The binder covers a surface made of the end of a helix, the loop leading into the next helix, a pair of strands and the C-terminus. This patch mixes acidic and hydrophobic side chains and belongs to a winged helix-turn-helix domain-containing protein from Bacteroidales. The binder is an antibody Fv.

Target: MDFRTERIRYKYMRNVIYLFKIKKMIEKIGTNAGKVWTLLDEAGTQNVKDLKKSSKLTDKDLYAALGWLAREGKVALVEDGKELFVSLI

Starting design: VH: EVQLVESGGDLVKPGGSLKLSCAASGFKRKNRPMSWVRQTPDKRLEWVATIFGGGGSTYYPDTVKGRFTISRDNAKNTLYLQMSSLKSEDTAMYYCTRPMLSPRNLFIGLAYWGQGTSVTVSS VL: NIMMTQSPSSLAVSAGEKVTMNCKSSQSLLLDQIGKNYLAWYQQKPGQSPKLLIYWASTRASGVPDRFTGSGSGTDFTLTISSVQTEDLAVYYCHQQRYLPTLTFGGGTKLEIK

A model of the two together, with the target as the first chain:
Amino acid sequence: MDFRTERIRYKYMRNVIYLFKIKKMIEKIGTNAGKVWTLLDEAGTQNVKDLKKSSKLTDKDLYAALGWLAREGKVALVEDGKELFVSLI
Amino acid sequence: EVQLVESGGDLVKPGGSLKLSCAASGFKRKNRPMSWVRQTPDKRLEWVATIFGGGGSTYYPDTVKGRFTISRDNAKNTLYLQMSSLKSEDTAMYYCTRPMLSPRNLFIGLAYWGQGTSVTVSS
Amino acid sequence: NIMMTQSPSSLAVSAGEKVTMNCKSSQSLLLDQIGKNYLAWYQQKPGQSPKLLIYWASTRASGVPDRFTGSGSGTDFTLTISSVQTEDLAVYYCHQQRYLPTLTFGGGTKLEIK
């Protein structure tokens, strides 16, 4: 019984599954960012609540997409006290 | 050629109601922010209402909140302002306006204005 | 609530003279994320609708003559007409879009030509 060999195979399989999961998360965020960008290009500046409604994204997915766009320098976030507005830049 | 044309201005008594229309033509993007701005007899400009694109949130200053309703029909390219409980202070020229966005979609001010429609609230 | 104050309320000058008018806001109009002041100037000639003249405090709208110059940052802004022409007879308004959804106009400066 080669316990060390089984343990090495398990770690390898786990690492492969983890890398695939991360790649799919990154692809989803990029796809959602493209969707959000298109909605802002079509309708202009929106508050986040309206953008969530028109995108049909969850809060988590929308903010991840906005973070992606902000990192790319594609959006400005403007707060009016109670609401957050998003504009393309 | 882009154009905004207001209509529906009239003489009404205090407490009355009136609905203004703004026909928009030539704009590629139909579901973008649009506003009503009024000019009172002393020539001051006052913001009255805005409707945003996408989810279509509406906003008003306290002076008209609860009395005025902005709406639009994107299929008809028409913006509306429903006014109720009109006061003498609502006497003004009412303009339909739309912001211009830069090539990078940054706000650059209210670049498109209609000719206005006159509302007079008087006994 | 953001306040916009223009001065003077009116002035009269001869053609060819330099004109300066001011606009103050009660809060900064600079949006740090893009480095732009969300201050616009409008010209309204008698019997006409307002016309966008200057945006981002200092950028001329298309077709606006070089004699019109916007300047300032933060809370203090200036519109200058270097050599006034007779067709410049108008009321000039400043306007802020920094604090969405509120749109706020100054009270206007009436320019008359002697």

All structures and binding outcomes here come from computer prediction rather than measurement. Numbering runs sequentially along each chain. Binder residues are marked HC (heavy chain) or LC (light chain), and unmarked residues are the target's. Each step edits the parent sequence, the best design so far, and edits carry forward only when predicted binding improves.

Step 1 makes HC N31P/G54T, in CDR-H1 and CDR-H2. Of the two, the parent sequence and this variant, the better predicted binder is the parent, by far. HC N31 only brushes A43, and HC G54 lies lightly against A43, Q46 and S54. The variant cannot be placed reliably, so its contacts are unknown. Proline and threonine both restrict the backbone more than the residues they replace, and either could distort its loop.

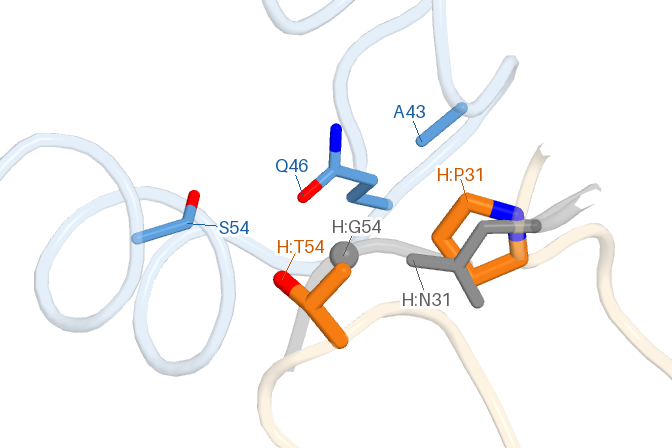
HC N31P/G54T near target A43, Q46 and S54, with old side chains gray, new ones orange and target residues blue. Throughout, dashed lines are the polar contacts of just the one model drawn; a bond that most other predictions lack is treated as absent in the text.

Step 2, HC R29H/G54V, has lower predicted affinity than the parent sequence. HC R29 in CDR-H1 forms a salt bridge with D41, hydrogen bonds to its backbone and rests against E42. Histidine is shorter and mostly neutral, a poorer match for this acidic helix end. However, the variant's pose is again uncertain, and the branched residue at HC 54 may be responsible too.

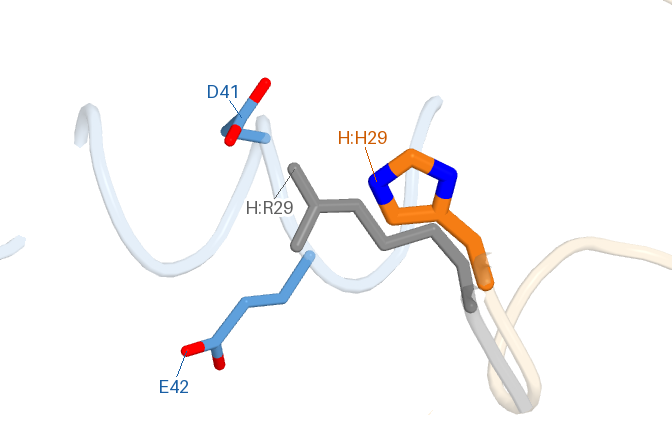
HC R29H beside target D41 and E42.

Step 3 makes LC Y99W/L100P in CDR-L3, and the predicted verdict is improved binding. LC Y99 has no lasting contact, whereas tryptophan just reaches V78 and E79. LC L100 lies against F85, and proline touches both F85 and V78. The heavy chain gains packing on D41 and T45, while HC R104 loses a backbone hydrogen bond to I89 and CDR-L1 slips off L77 and V78. A stiffer loop may suit the strands, though neither edit can be credited alone. Both enter the parent sequence.

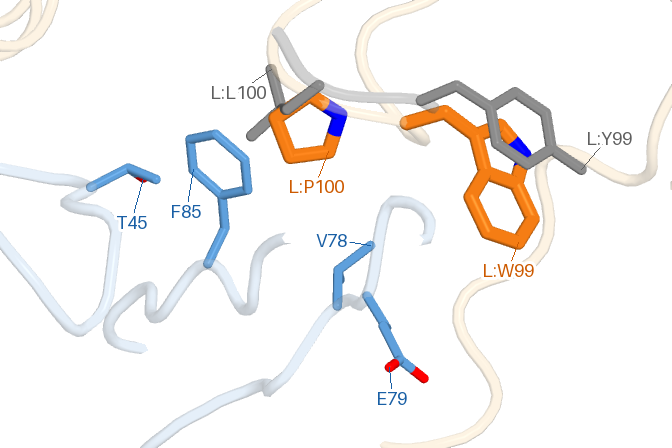
LC Y99W/L100P with target T45, V78, E79 and F85.

Step 4 makes HC G54T/S57N in CDR-H2. Between this variant and the parent sequence, the prediction strongly favors the parent. HC S57 hydrogen bonds to N47 and D50, and the larger asparagine may not fit where its hydroxyl sits. No dependable pose emerges to check this. Every variant with a β-branched residue at HC 54 shares that problem, which suggests a need for glycine, although the position is never edited alone.

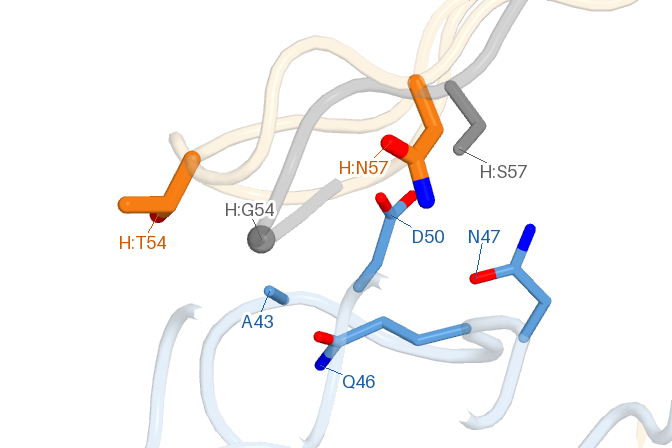
HC G54T/S57N laid onto the parent's pose, near target A43, Q46, N47 and D50.

Step 5, HC R32N/P33A in CDR-H1, has predicted affinity similar to the parent sequence. HC R32 hydrogen bonds to the backbone of D41 and E42 and leans on A43, while asparagine only skims E42 to G44. Alanine keeps just a light touch on A43, where proline also grazes G44 and T45. New packing by HC N105 on G44, and by CDR-L1 on L77 and V78, may offset these losses. The parent stays.

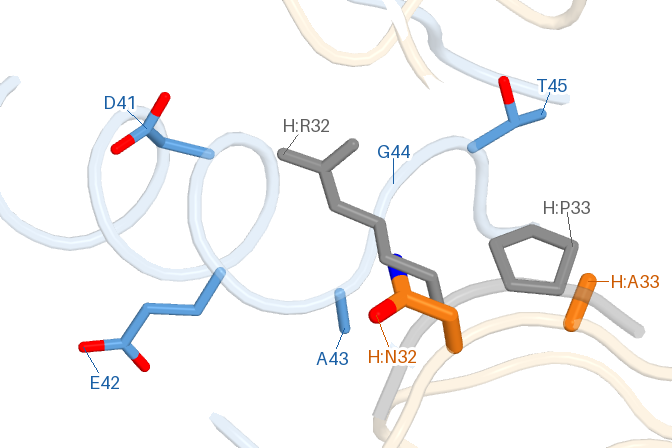
HC R32N/P33A beside target D41 through T45.

Step 6 makes HC P33T alone, and the computed verdict is reduced binding. Like proline, threonine hardly meets A43 and T45. Elsewhere, HC R29 loses its hydrogen bond to the D41 backbone, while HC G55 gains one to Q46 and LC P101 reaches D80. The cost may therefore be indirect, through a shift in CDR-H1.

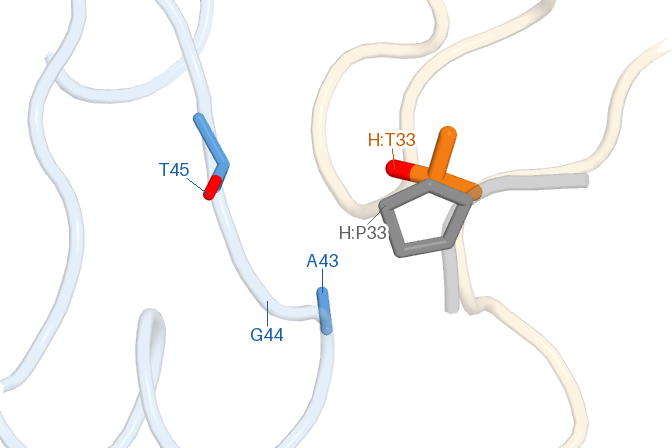
HC P33T near target A43, G44 and T45.

Step 7 makes HC L106N in CDR-H3. Of the two, parent and variant, the better predicted binder is the variant. The leucine lies against L88, but asparagine has no persistent target contact. Meanwhile LC L31 and LC Q33 settle back onto V78 and L77. Giving up one hydrophobic contact may let the Fv seat better, though the same CDR-L1 contacts return in step 5 without a net benefit. The edit joins the parent sequence.

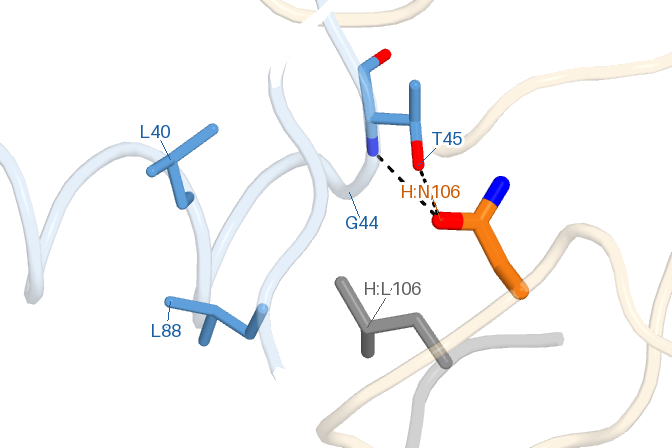
HC L106N near target L40, G44, T45 and L88.

Step 8, LC L31I in CDR-L1, lowers predicted affinity relative to the parent sequence. Leucine sits against V78, and isoleucine scarcely reaches it. These side chains are isomers, but isoleucine branches nearer the backbone, so shape probably matters here as well as hydrophobicity.

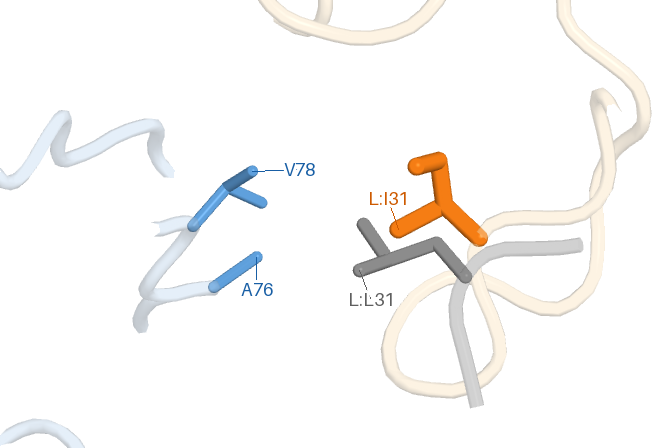
LC L31I beside target A76 and V78.

Step 9 makes HC F52L in CDR-H2, and the predicted verdict is essentially unchanged binding. The phenylalanine ring spans T45 and F85, whereas leucine leans on Q46. The backbones of HC G53 and HC G55 gain hydrogen bonds to Q46, and HC R104 picks up L88. These gains seem to balance the lost aromatic packing, and the parent keeps phenylalanine.

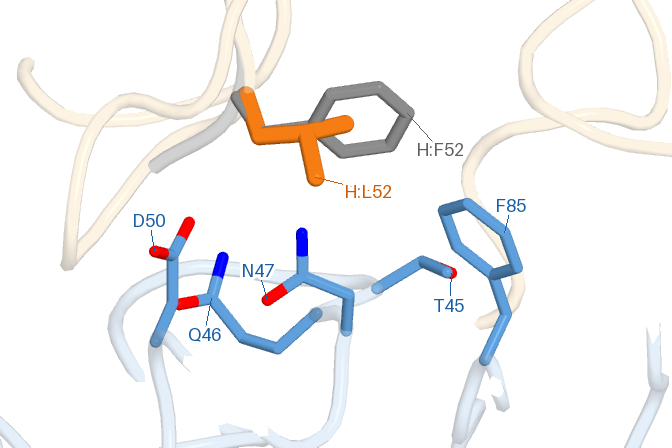
HC F52L among target T45, Q46, N47, D50 and F85.

Step 10 makes HC P33V. Neither the variant nor the parent sequence is predicted to be the better binder, so proline stays. Valine gives up proline's faint contacts with A43 and T45, while LC W99 gains packing on D80. Valine resembles threonine in shape, so the loss in step 6 may reflect the hydroxyl more than the branching.

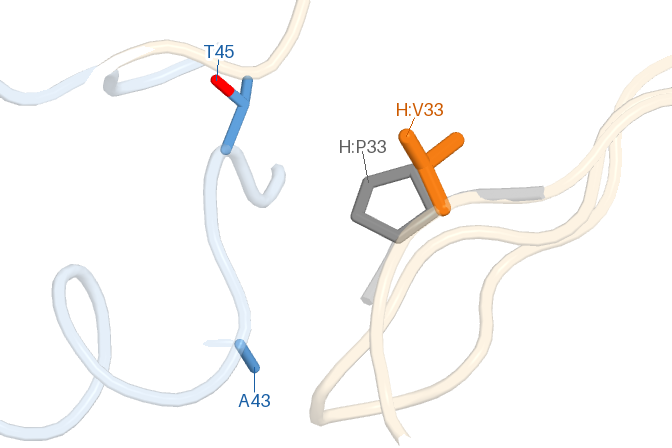
HC P33V near target A43 and T45.

Step 11 pairs HC G56A in CDR-H2 with LC I34L in CDR-L1, and predicted affinity is lower than the parent's. The backbone of HC G56 hydrogen bonds to D50, but alanine loses that bond and only grazes the residue. At LC 34, both isoleucine and leucine rest on I89. The added methyl group in CDR-H2 is thus the likelier cause, though the edits are not separated.

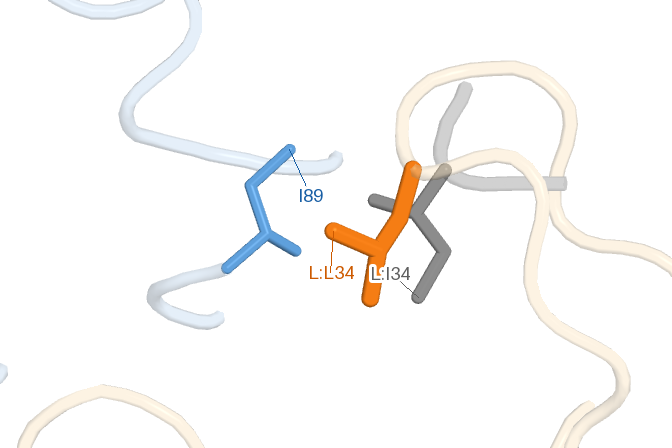
LC I34L beside target I89.

Step 12 makes HC P33W/LC L100D relative to the starting numbering and residues, which on the parent sequence is HC P33W/LC P100D. The computed verdict is sharply reduced binding. LC P100 covers V78 and F85. Aspartate keeps F85 but leaves V78, and it puts a negative charge near D80, making repulsion a plausible cause. The bulky tryptophan only brushes A43 and may also disturb CDR-H1.

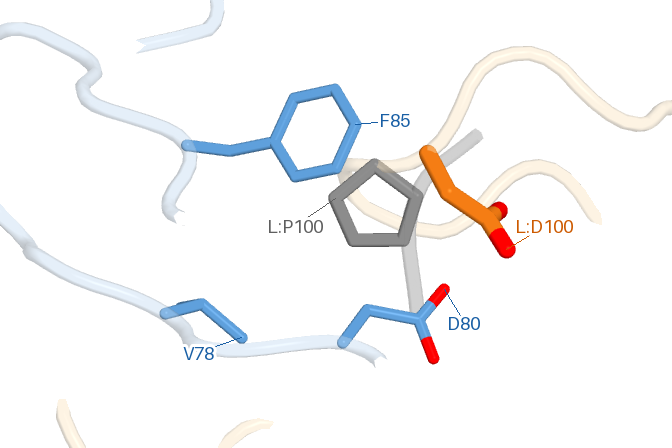
LC P100D with target V78, D80 and F85.

Step 13 makes HC N105I in CDR-H3. Of the two designs, the parent sequence is the better predicted binder. Asparagine by now only grazes L88, while isoleucine packs against I89 and HC R29 gains a salt bridge to E42. These added contacts do not explain the loss.

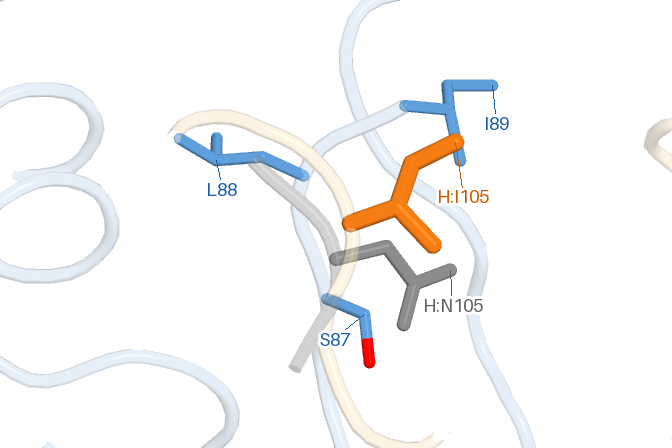
HC N105I near target S87, L88 and I89.

Step 14, HC P103A/LC L31Y in CDR-H3 and CDR-L1, has lower predicted affinity than the parent sequence. Tyrosine keeps leucine's contact with V78, adds A76 and hydrogen bonds to the L77 backbone. LC Q33 in turn leaves L77 for V75 and I89, so the new bond merely replaces an old one. HC P103 has only glancing contacts with D41 and L88, and alanine retains just the first. Removing proline may also loosen CDR-H3.

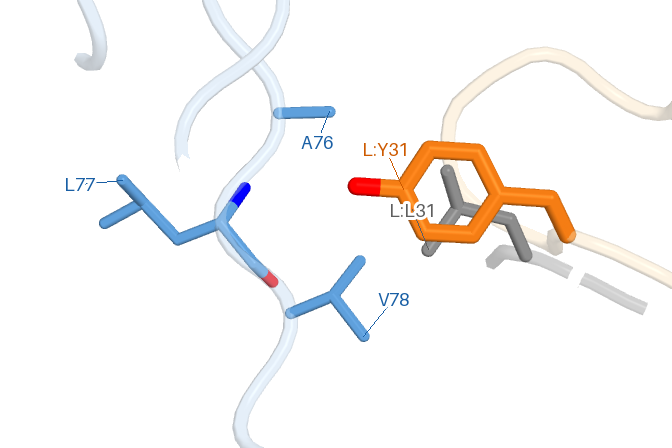
LC L31Y beside target A76, L77 and V78.

Step 15 makes LC P101L in CDR-L3, and the predicted verdict is improved binding. Proline touches F85, whereas leucine packs against D80, E83 and F85 and hydrogen bonds to D80 through its backbone. Proline has no backbone NH, so replacing it plausibly supplies a donor for this acidic residue. LC R98 and LC Q33 also gain hydrogen bonds to the backbone of E79 and V75, respectively, and LC I34 reaches A76, although CDR-L1 loses packing on L77 and V78. The edit enters the parent sequence.

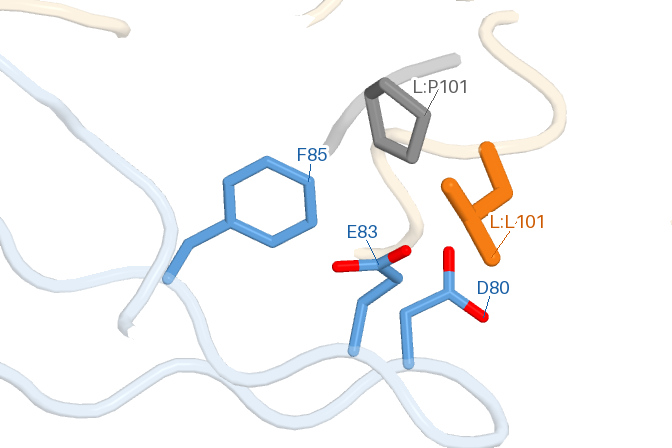
LC P101L with target D80, E83 and F85.

Step 16 makes HC R32F/N105Y, in CDR-H1 and CDR-H3. Between variant and parent sequence, the better predicted binder is the parent. Phenylalanine lies on A43 and G44 but cannot reproduce arginine's hydrogen bond to the D41 backbone. Tyrosine, like asparagine, hardly reaches L88. Since step 5 tolerates the loss of that bond, the hydrophobic bulk at either position may matter more.

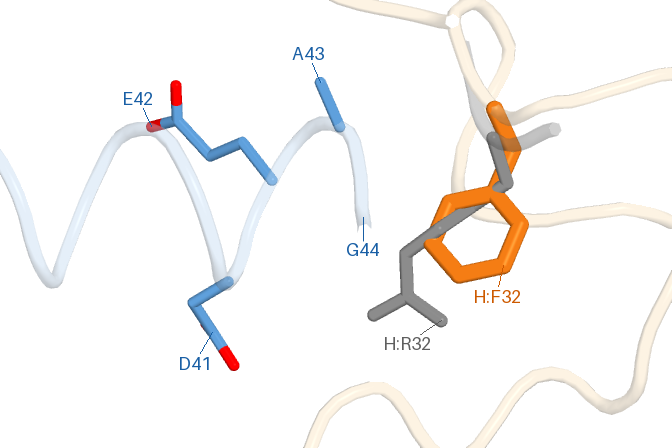
HC R32F beside target D41, E42, A43 and G44.

Step 17, HC G56R/S57G in CDR-H2, has far lower predicted affinity than the parent sequence. Arginine might seem a natural partner for D50, yet it only skims D50 and K53, and the backbone bond from HC 56 disappears. Glycine at HC 57 keeps its backbone bond to D50 but lacks the hydroxyl that engages N47 and D50. Hydrogen bonds from HC Y59, LC Q33 and LC R98 are lost too, suggesting that this loop helps position the whole Fv.

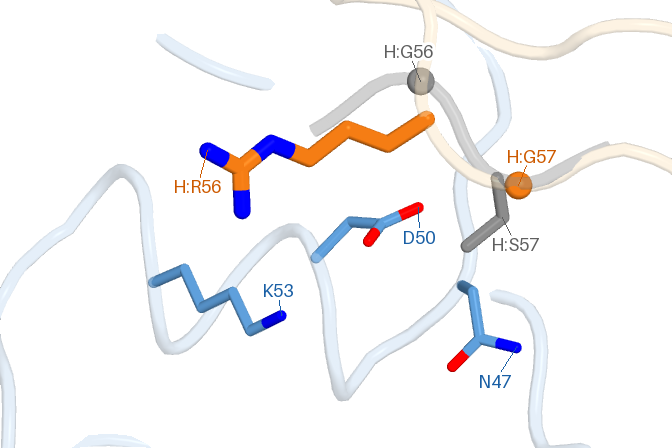
HC G56R/S57G near target N47, D50 and K53.

The best design overall carries HC L106N and LC Y99W/L100P/P101L. It is predicted to bind far better than the starting design, and its interface is modelled with confidence.

Final design: VH: EVQLVESGGDLVKPGGSLKLSCAASGFKRKNRPMSWVRQTPDKRLEWVATIFGGGGSTYYPDTVKGRFTISRDNAKNTLYLQMSSLKSEDTAMYYCTRPMLSPRNNFIGLAYWGQGTSVTVSS VL: NIMMTQSPSSLAVSAGEKVTMNCKSSQSLLLDQIGKNYLAWYQQKPGQSPKLLIYWASTRASGVPDRFTGSGSGTDFTLTISSVQTEDLAVYYCHQQRWPLTLTFGGGTKLEIK

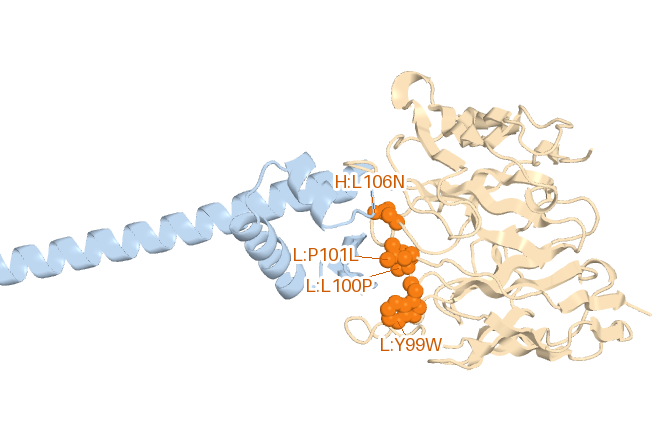
The final complex, with the target pale blue, the binder pale orange and side chains that differ from the start as orange spheres.

Against this target, the predictions favor arginine at HC 29 facing the acidic D41 and E42, and a polar residue at HC 32. Around N47 and D50 they favor small CDR-H2 residues, with glycine at HC 54 and HC 56 and serine at HC 57, while HC Y59 links N47 to E83 and F85. HC 52 accepts phenylalanine or leucine, and HC 33 proline or valine.

On the strands, they favor tryptophan, proline and leucine at LC 99 to 101, covering V78, D80, E83 and F85 and offering D80 a backbone hydrogen bond. LC Q33 and LC R98 engage the strand backbone, leucine is preferred at LC 31, and LC I34 and HC R104 cover I89. In CDR-H3, HC F107 rests on T45, and asparagine fares better at HC 105 and HC 106 than the hydrophobic alternatives tried.

The predictions argue against negative charge near D80, enlarging the CDR-H2 glycines, and adding hydrophobic bulk to CDR-H3 simply to gain contacts, although the first two lessons rest on paired edits.